Interviewer: The target is the VirK protein from Caballeronia glathei.

Target sequence: MSCLCAAMPAQAAAQSISGYAQLESALTEGQDISVQVDLGRCTVADTGKPGPQLRGGTRIGTFLIPDNKYVAFTDVHPTLDAQNHPVTEYIRYQITPDGAVTVRTAFRSGSSDTATPRGVYNCAINQGIRLIPVNAR

Starting nanobody, numbered sequentially along the chain: QVQLVESGGGLVQPGGSLRLSCAASRSISGIFAMGWYRQAPGKERESVASHFRGGTKNYADSVKGRFTISRDNAKNTVYLQMNSLKPEDTAVYYCTTRRGYGPPTSWGQGTQVTVSS

Predicted starting complex, target first:
């Protein structure tokens, strides 16, 4: 006779943050947070249509919590625009206490002092955006 | 313009339950988020529960496990089931909509919930 105590192996599965207060506490306690993005589960802000089938990830590095009203952070990386010109992409995330997440993207060419907005997406915690605390290593 | 009318508030003893309803004047199936905020006397309004297009729900920590938000698109109605009520839940409760980022874009007139022995 064997006792199948299988519950122990599942305890370490990635535990996503379920809401704003949990995110704010994790950040102020110094936890490192992984961000998983699925724009297909978001909506395009100006049309309300589903976002593109695009998945990605980042980590929250530098963040701000202005006036305790929202969490903000940015991902910056080189990429190509639709015409294969090299650009820098800026992705700004804003997360508000109701669990809404706004994702704003913009491209900057190497010769420009300003970034051109590309897309704005309405997501939510656990709908297009997953926030996962990670162990320091 | 979306008009929102709340109902179901009232006086209830601690440990009791209430179900708030919010009837919308237009279809809610395309609205990005609907939710409930509350404001206790002398305090700022705070988010209580949100229901996002796509089915995801978010709750304030103080109400998790006790409150449940739901929506019925056929009736253009959003509900807040409030169980195990505490005196700290006493507030005016407002139904809201959000079209996207930024603050809620539509607000109901509010319904009073009072939890008192």
């Amino acid at each position: 006779m064997s006792c199948l105590c299988a519950a122990m192996p599942a305890q370490a599965a990635a535990q996503s943050i379920s809401g704003y207060a949990q995110l704010e506490s994790a950040l102020t306690e110094g936890q490192d947070i992984s961000v998983q993005v699925d724009l297909g589960r978001c909506t395009v802000a100006d049309t309300g249509k589903p976002g593109p089938q695009l998945r990605g990830g980042t980590r929250i590095g530098t963040f701000l919590i202005p006036d305790n009203k929202y969490v903000a952070f940015t991902d910056v990386h080189p990429t190509l625009d639709a015409q294969n010109h090299p650009v820098t992409e800026y992705i700004r995330y804003q997360i508000t206490p109701d669990g809404a997440v706004t994702v704003r993207t913009a491209f900057r060419s190497g010769s420009s002092d300003t970034a051109t907005p590309r897309g704005v997406y309405n997501c939510a915690i656990n709908q297009g955006i997953r926030l996962i605390p990670v162990n320091a290593r | 313009q979306v008009q929102l009318v709340e109902s179901g508030g009232g006086l209830v003893q601690p440990g009791g339950s209430l179900r708030l309803s919010c009837a919308a004047s237009r279809s809610i199936s395309g609205i990005f988020a609907m939710g409930w905020y509350r404001q206790a006397p002398g305090k700022e309004r705070e988010s209580v529960a949100s229901h996002f297009r796509g089915g995801t729900k978010n709750y304030a920590d103080s109400v998790k496990g006790r409150f449940t938000i739901s929506r019925d698109n056929a009736k253009n109605t959003v509900y807040l089931q409030m169980n195990s009520l505490k005196p700290e839940d006493t507030a005016v409760y407002y139904c809201t909509t959000r079209r996207g980022y930024g603050p809620p874009t539509s607000w109901g007139q509010g319904t009073q919930v009072t939890v008192s022995s």

Designer: Every structure and binding verdict here comes from prediction, and none from measurement.

Interviewer: The first round makes G54Y in the binder's CDR2 and G100K in CDR3. What happens?

Designer: The pair is predicted to be severely damaging. The glycines only graze target Q127 and N122, respectively, and the variant has no reliable pose. Either larger side chain might crowd the site or strain its loop.

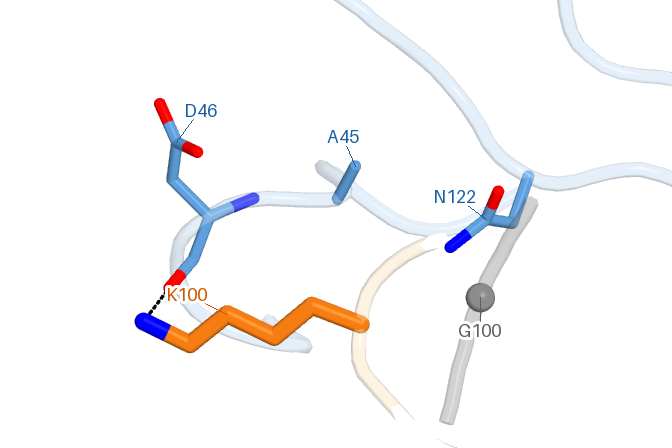
G100K near target A45, D46 and N122, with the old side chain gray, the new one orange and target residues blue. Throughout, dashed lines are the polar contacts of just the one model drawn; only those that persist from model to model count as bonds in the text.

Interviewer: What about F52V in CDR2 with R98Q in CDR3?

Designer: The modelled interface deteriorates sharply. Binder F52 rests against target G99, A100 and A124, while binder R98 forms a salt bridge with target D98. Valine has less reach and glutamine has no charge, so either could explain why no convincing pose remains.

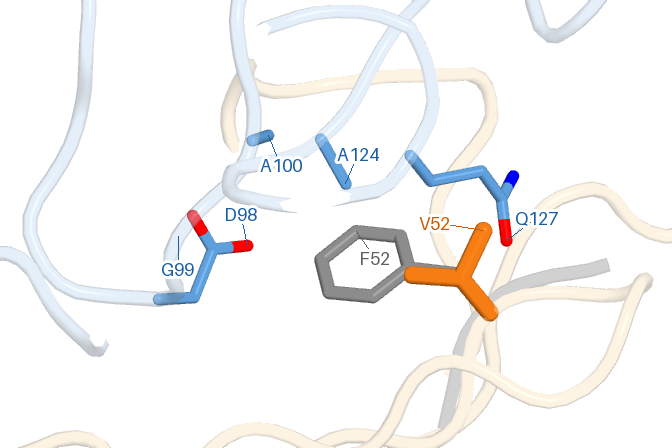
F52V overlaid on the earlier pose, near target G99, A100 and A124.

Interviewer: And T56E in CDR2 with R98L?

Designer: That is far less likely to bind, by the model. Binder T56 hydrogen-bonds to target Q127 and touches N126. Glutamate adds a charge there while leucine removes the salt bridge, and with no dependable pose I cannot separate the effects.

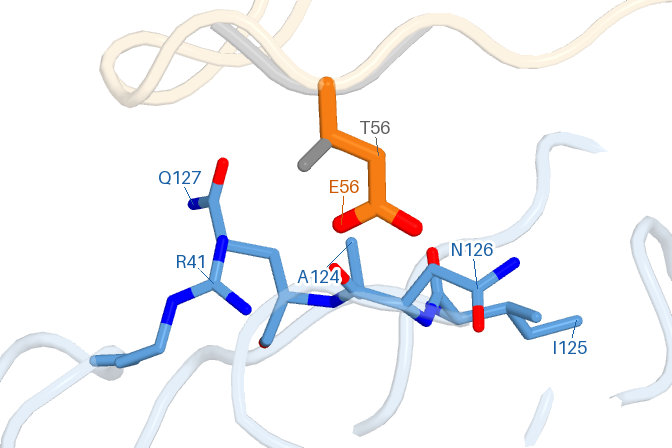
T56E overlaid on the earlier pose, near target N126 and Q127.

Interviewer: How does G100D fare alone?

Designer: It underperforms badly in silico. Light contact with target N122 gives way to an uncertain placement of the binder. Glycine may matter for the backbone shapes it allows CDR3.

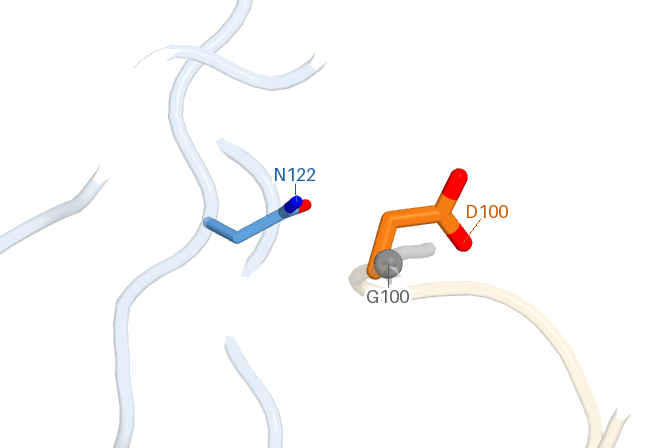
G100D overlaid on the earlier pose, beside target N122.

Interviewer: Next come G54Q and K57T, both in CDR2.

Designer: Together they are predicted to be advantageous, and they enter the baseline. Where glycine hardly reached target Q127, Q54 lies against it and hydrogen-bonds to both it and the target's R41 backbone. Framework S47 also gains contact with target P97. Position 57 has no lasting contact before or after, so the glutamine amide is the likelier contributor, though it is not isolated.

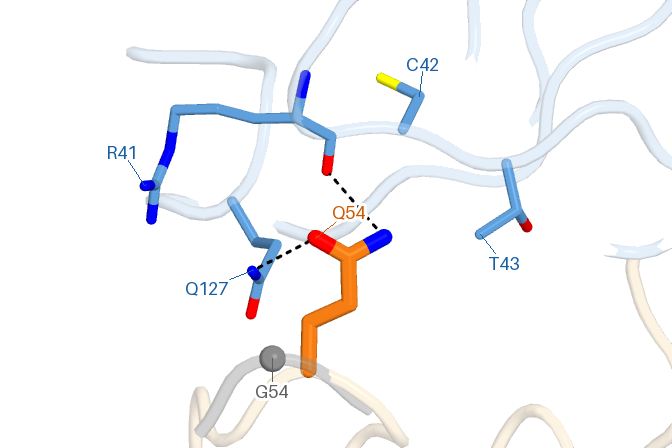
G54Q near target R41, T43 and Q127.

Interviewer: What does T56A do on that baseline?

Designer: The modelled interface improves, and the edit stays. Alanine gives up threonine's side-chain hydrogen bond to target Q127 but keeps the backbone bond and the packing. Binder G55 gains a backbone bond to Q127, and N58 gains bonds to the backbones of target Y20 and P97. Binder F32 loses target A100, and S47 loses P97. The smaller residue may let CDR2 settle more favorably.

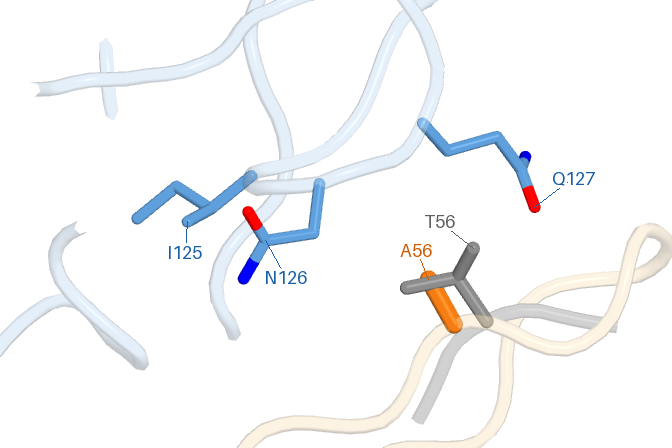
T56A beside target I125, N126 and Q127.

Interviewer: How about S50L with R53E, also in CDR2?

Designer: This is expected to be a much weaker binder, with no trustworthy pose. Binder S50 hydrogen-bonds to the backbone of target D98, and R53 to that of G48. Leucine has no hydroxyl and glutamate reverses the charge, so both bonds are at risk.

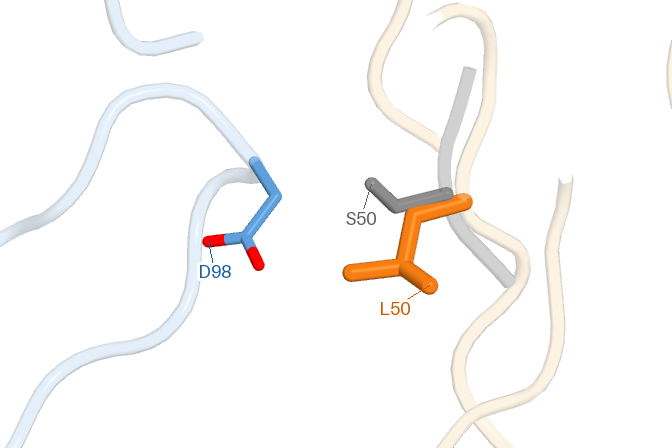
S50L beside target D98.

Interviewer: What happens with R98G alone?

Designer: It is predicted to be highly damaging. Glycine cannot replace the salt bridge to target D98, and the model finds no settled pose. That suggests the charge pair anchors CDR3, although added flexibility could also hurt.

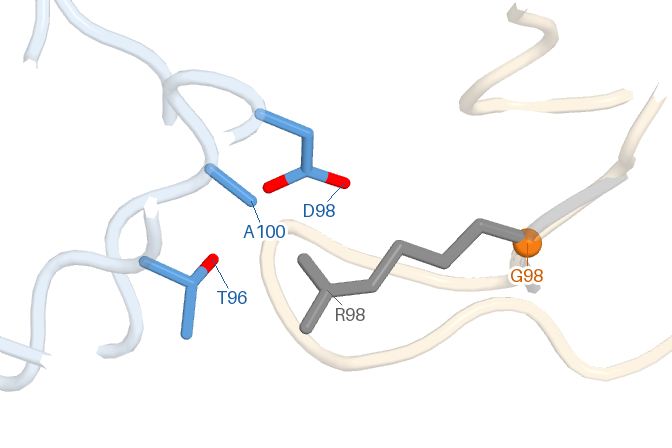
R98G overlaid on the earlier pose, near target T96, D98 and A100.

Interviewer: And G100W?

Designer: It underperforms by a wide margin in silico. Tryptophan touches target A45 and G48 and makes a backbone hydrogen bond to N122, which glycine only brushed. Those added contacts do not explain the result. Since aspartate also fares poorly, the loop may need glycine's small size or backbone freedom.

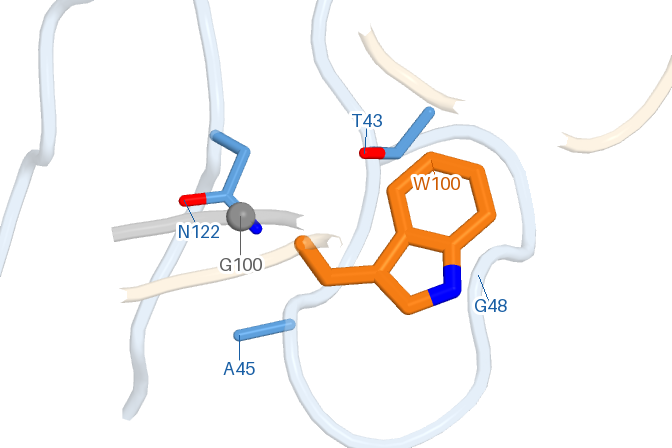
G100W near target A45, G48 and N122.

Interviewer: What comes of F52L with Q54S?

Designer: The variant is much less likely to bind, by the model, and has no credible pose. Leucine replaces the flat ring lying over target G99, A100 and A124, while serine shortens the side chain resting on Q127. Either could loosen CDR2.

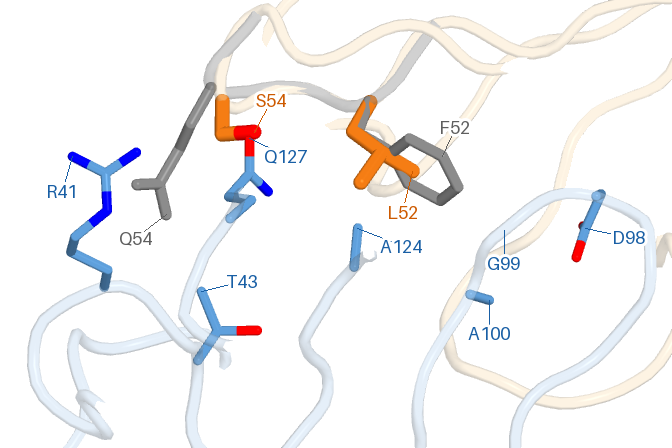
F52L and Q54S overlaid on the earlier pose, near target G99, A100, A124 and Q127.

Interviewer: What about G55P in the same loop?

Designer: The modelled interface deteriorates drastically. Binder G55 makes a backbone hydrogen bond to target Q127. Proline lacks the amide hydrogen and restricts the backbone, which may be why no reliable pose survives.

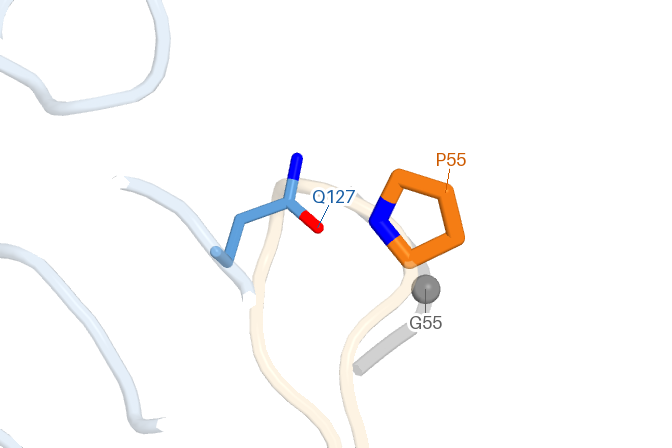
G55P overlaid on its neighbor in the target, Q127.

Interviewer: Now N58S in CDR2 with R98K.

Designer: The pair is expected to be a far weaker binder, with no clear placement. Binder N58 bonds to the backbones of target Y20 and P97 and lies against D98 and G99, a span serine may be too short for. Lysine keeps the charge facing target D98 but changes its geometry, so the cause is open.

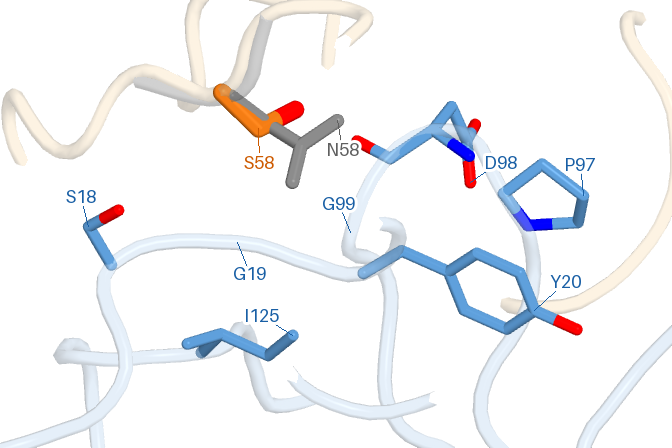
N58S overlaid on the earlier pose, near target Y20, P97, D98 and G99.

Interviewer: How does S50L do by itself?

Designer: It is predicted to be severely damaging even without R53E. Serine fits against target D98 and bonds to its backbone, whereas leucine yields no dependable pose. The spot appears to need something small and polar.

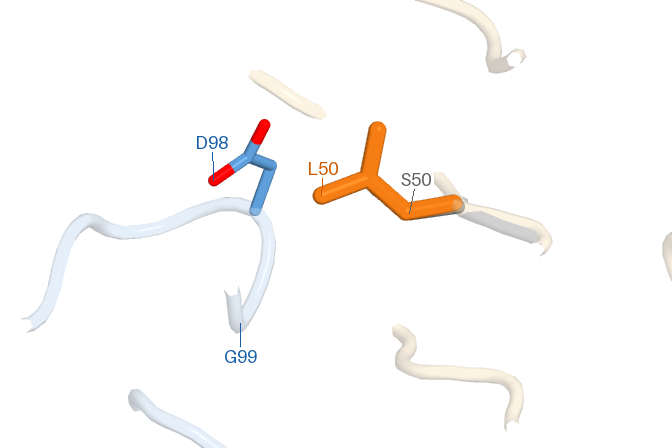
S50L overlaid on the earlier pose, near target D98 and G99.

Interviewer: What about F32Y in CDR1 with R99L in CDR3?

Designer: They are predicted to be tolerated, with no real gain, so the baseline stands. Binder F32 contacts target N122 and C123. Tyrosine keeps N122, adds A100 and hydrogen-bonds to the C123 backbone, while binder F52 picks up target D98. Binder position 99 only skims N122 either way, which may explain why its charge seems dispensable.

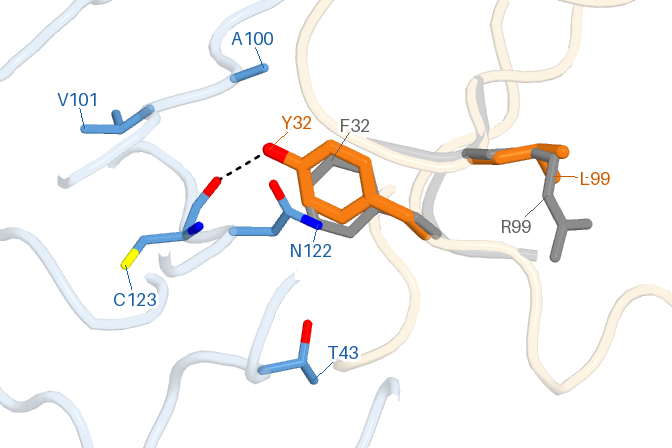
F32Y and R99L near target A100, N122 and C123.

Interviewer: And F32Y with N58R?

Designer: That underperforms heavily in silico, leaving no convincing pose. Since tyrosine was tolerated in the previous pairing, I suspect N58R. Arginine may be too long to reproduce asparagine's bonds to the backbones of target Y20 and P97.

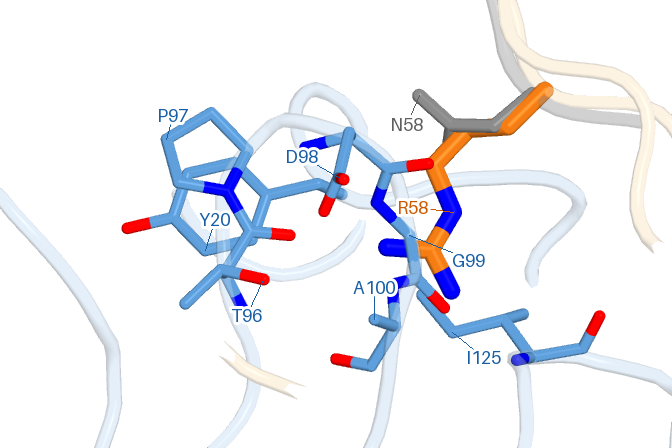
N58R overlaid on the earlier pose, near target Y20, P97 and D98.

Interviewer: What follows from R53N in CDR2 with Y101H in CDR3?

Designer: The variant is more likely to bind, by the model, and becomes the baseline. Position 53 trades a hydrogen bond to the target's G48 backbone for one to Q127. H101 keeps tyrosine's contact with target T102 and its backbone bond to N122, but loses R104. Both edits shed bulk near the target's R41 or R104, yet whether that or the new bond helps is unresolved, and neither edit can take the credit alone.

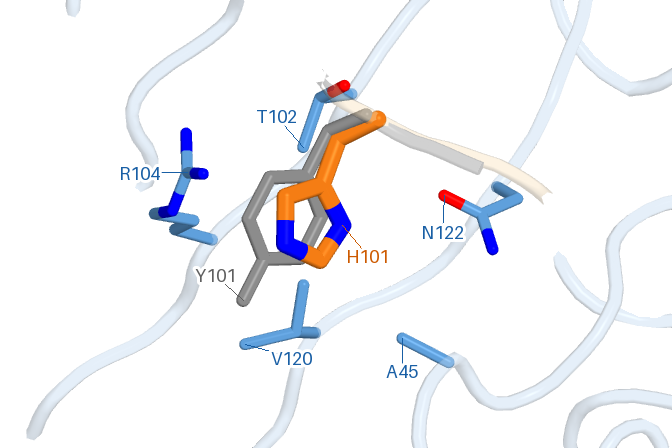
Y101H near target T102, R104 and N122.

Interviewer: And R98K with P103N, both in CDR3?

Designer: The modelled interface holds about level, so the baseline is unchanged. K98 keeps the salt bridge to target D98 and adds a hydrogen bond to T96, while binder H101 gains one to T102. Position 103 has no stable contact either way. Positive charge seems to be what position 98 needs, which points to N58S in the earlier pairing, though that baseline was different.

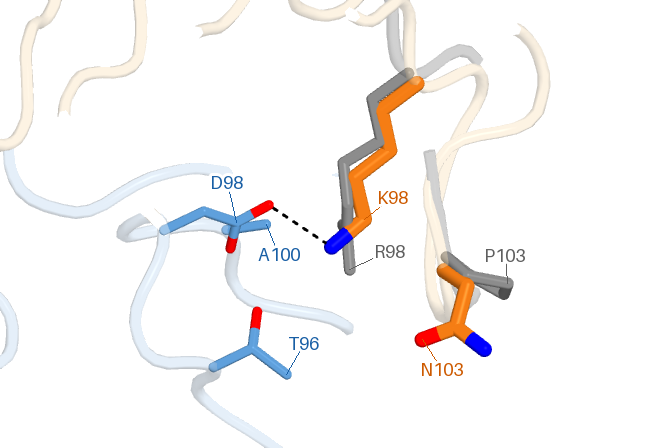
R98K and P103N, with target T96, D98 and A100.

Interviewer: Which design comes out best overall?

Designer: The one carrying R53N, G54Q, T56A, K57T and Y101H. It is expected to be a much stronger binder than the start, and its interface is predicted with confidence.

Final sequence: QVQLVESGGGLVQPGGSLRLSCAASRSISGIFAMGWYRQAPGKERESVASHFNQGATNYADSVKGRFTISRDNAKNTVYLQMNSLKPEDTAVYYCTTRRGHGPPTSWGQGTQVTVSS

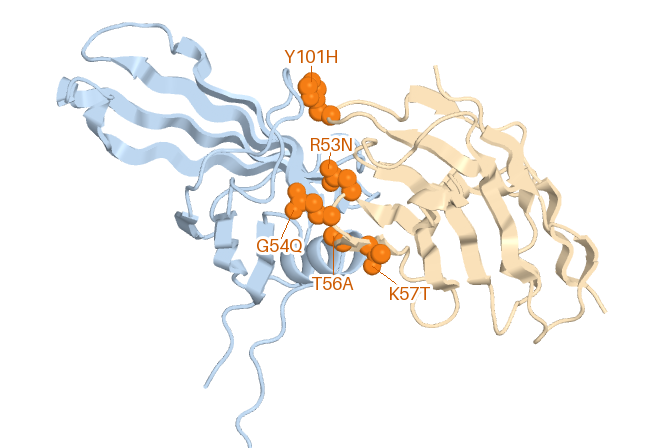
The whole final complex, with the target pale blue, the binder pale orange and the side chains that differ from the start as orange spheres.

Interviewer: So what does this target want from a binder?

Designer: The predictions favor a binder that surrounds target D98, with arginine or lysine at position 98 for the salt bridge, a small serine at 50 for the D98 backbone, and asparagine at 58 reaching the backbones of target Y20 and P97.

Around target Q127, they favor amide side chains at binder 53 and 54, glycine at 55 and a compact alanine at 56. Rings cover the neighboring surface: binder F52 on target G99, A100 and A124, phenylalanine or tyrosine at 32 by N122 and C123, and H101 on T102. At the edge, framework D61 and K64 meet target A21 and S18.

The predictions argue against removing the charge at binder 98, putting leucine at 50 or proline at 55, and replacing G100, even when a replacement adds contacts. Shrinking F52 or changing N58 also looks risky, though that evidence comes only from paired edits.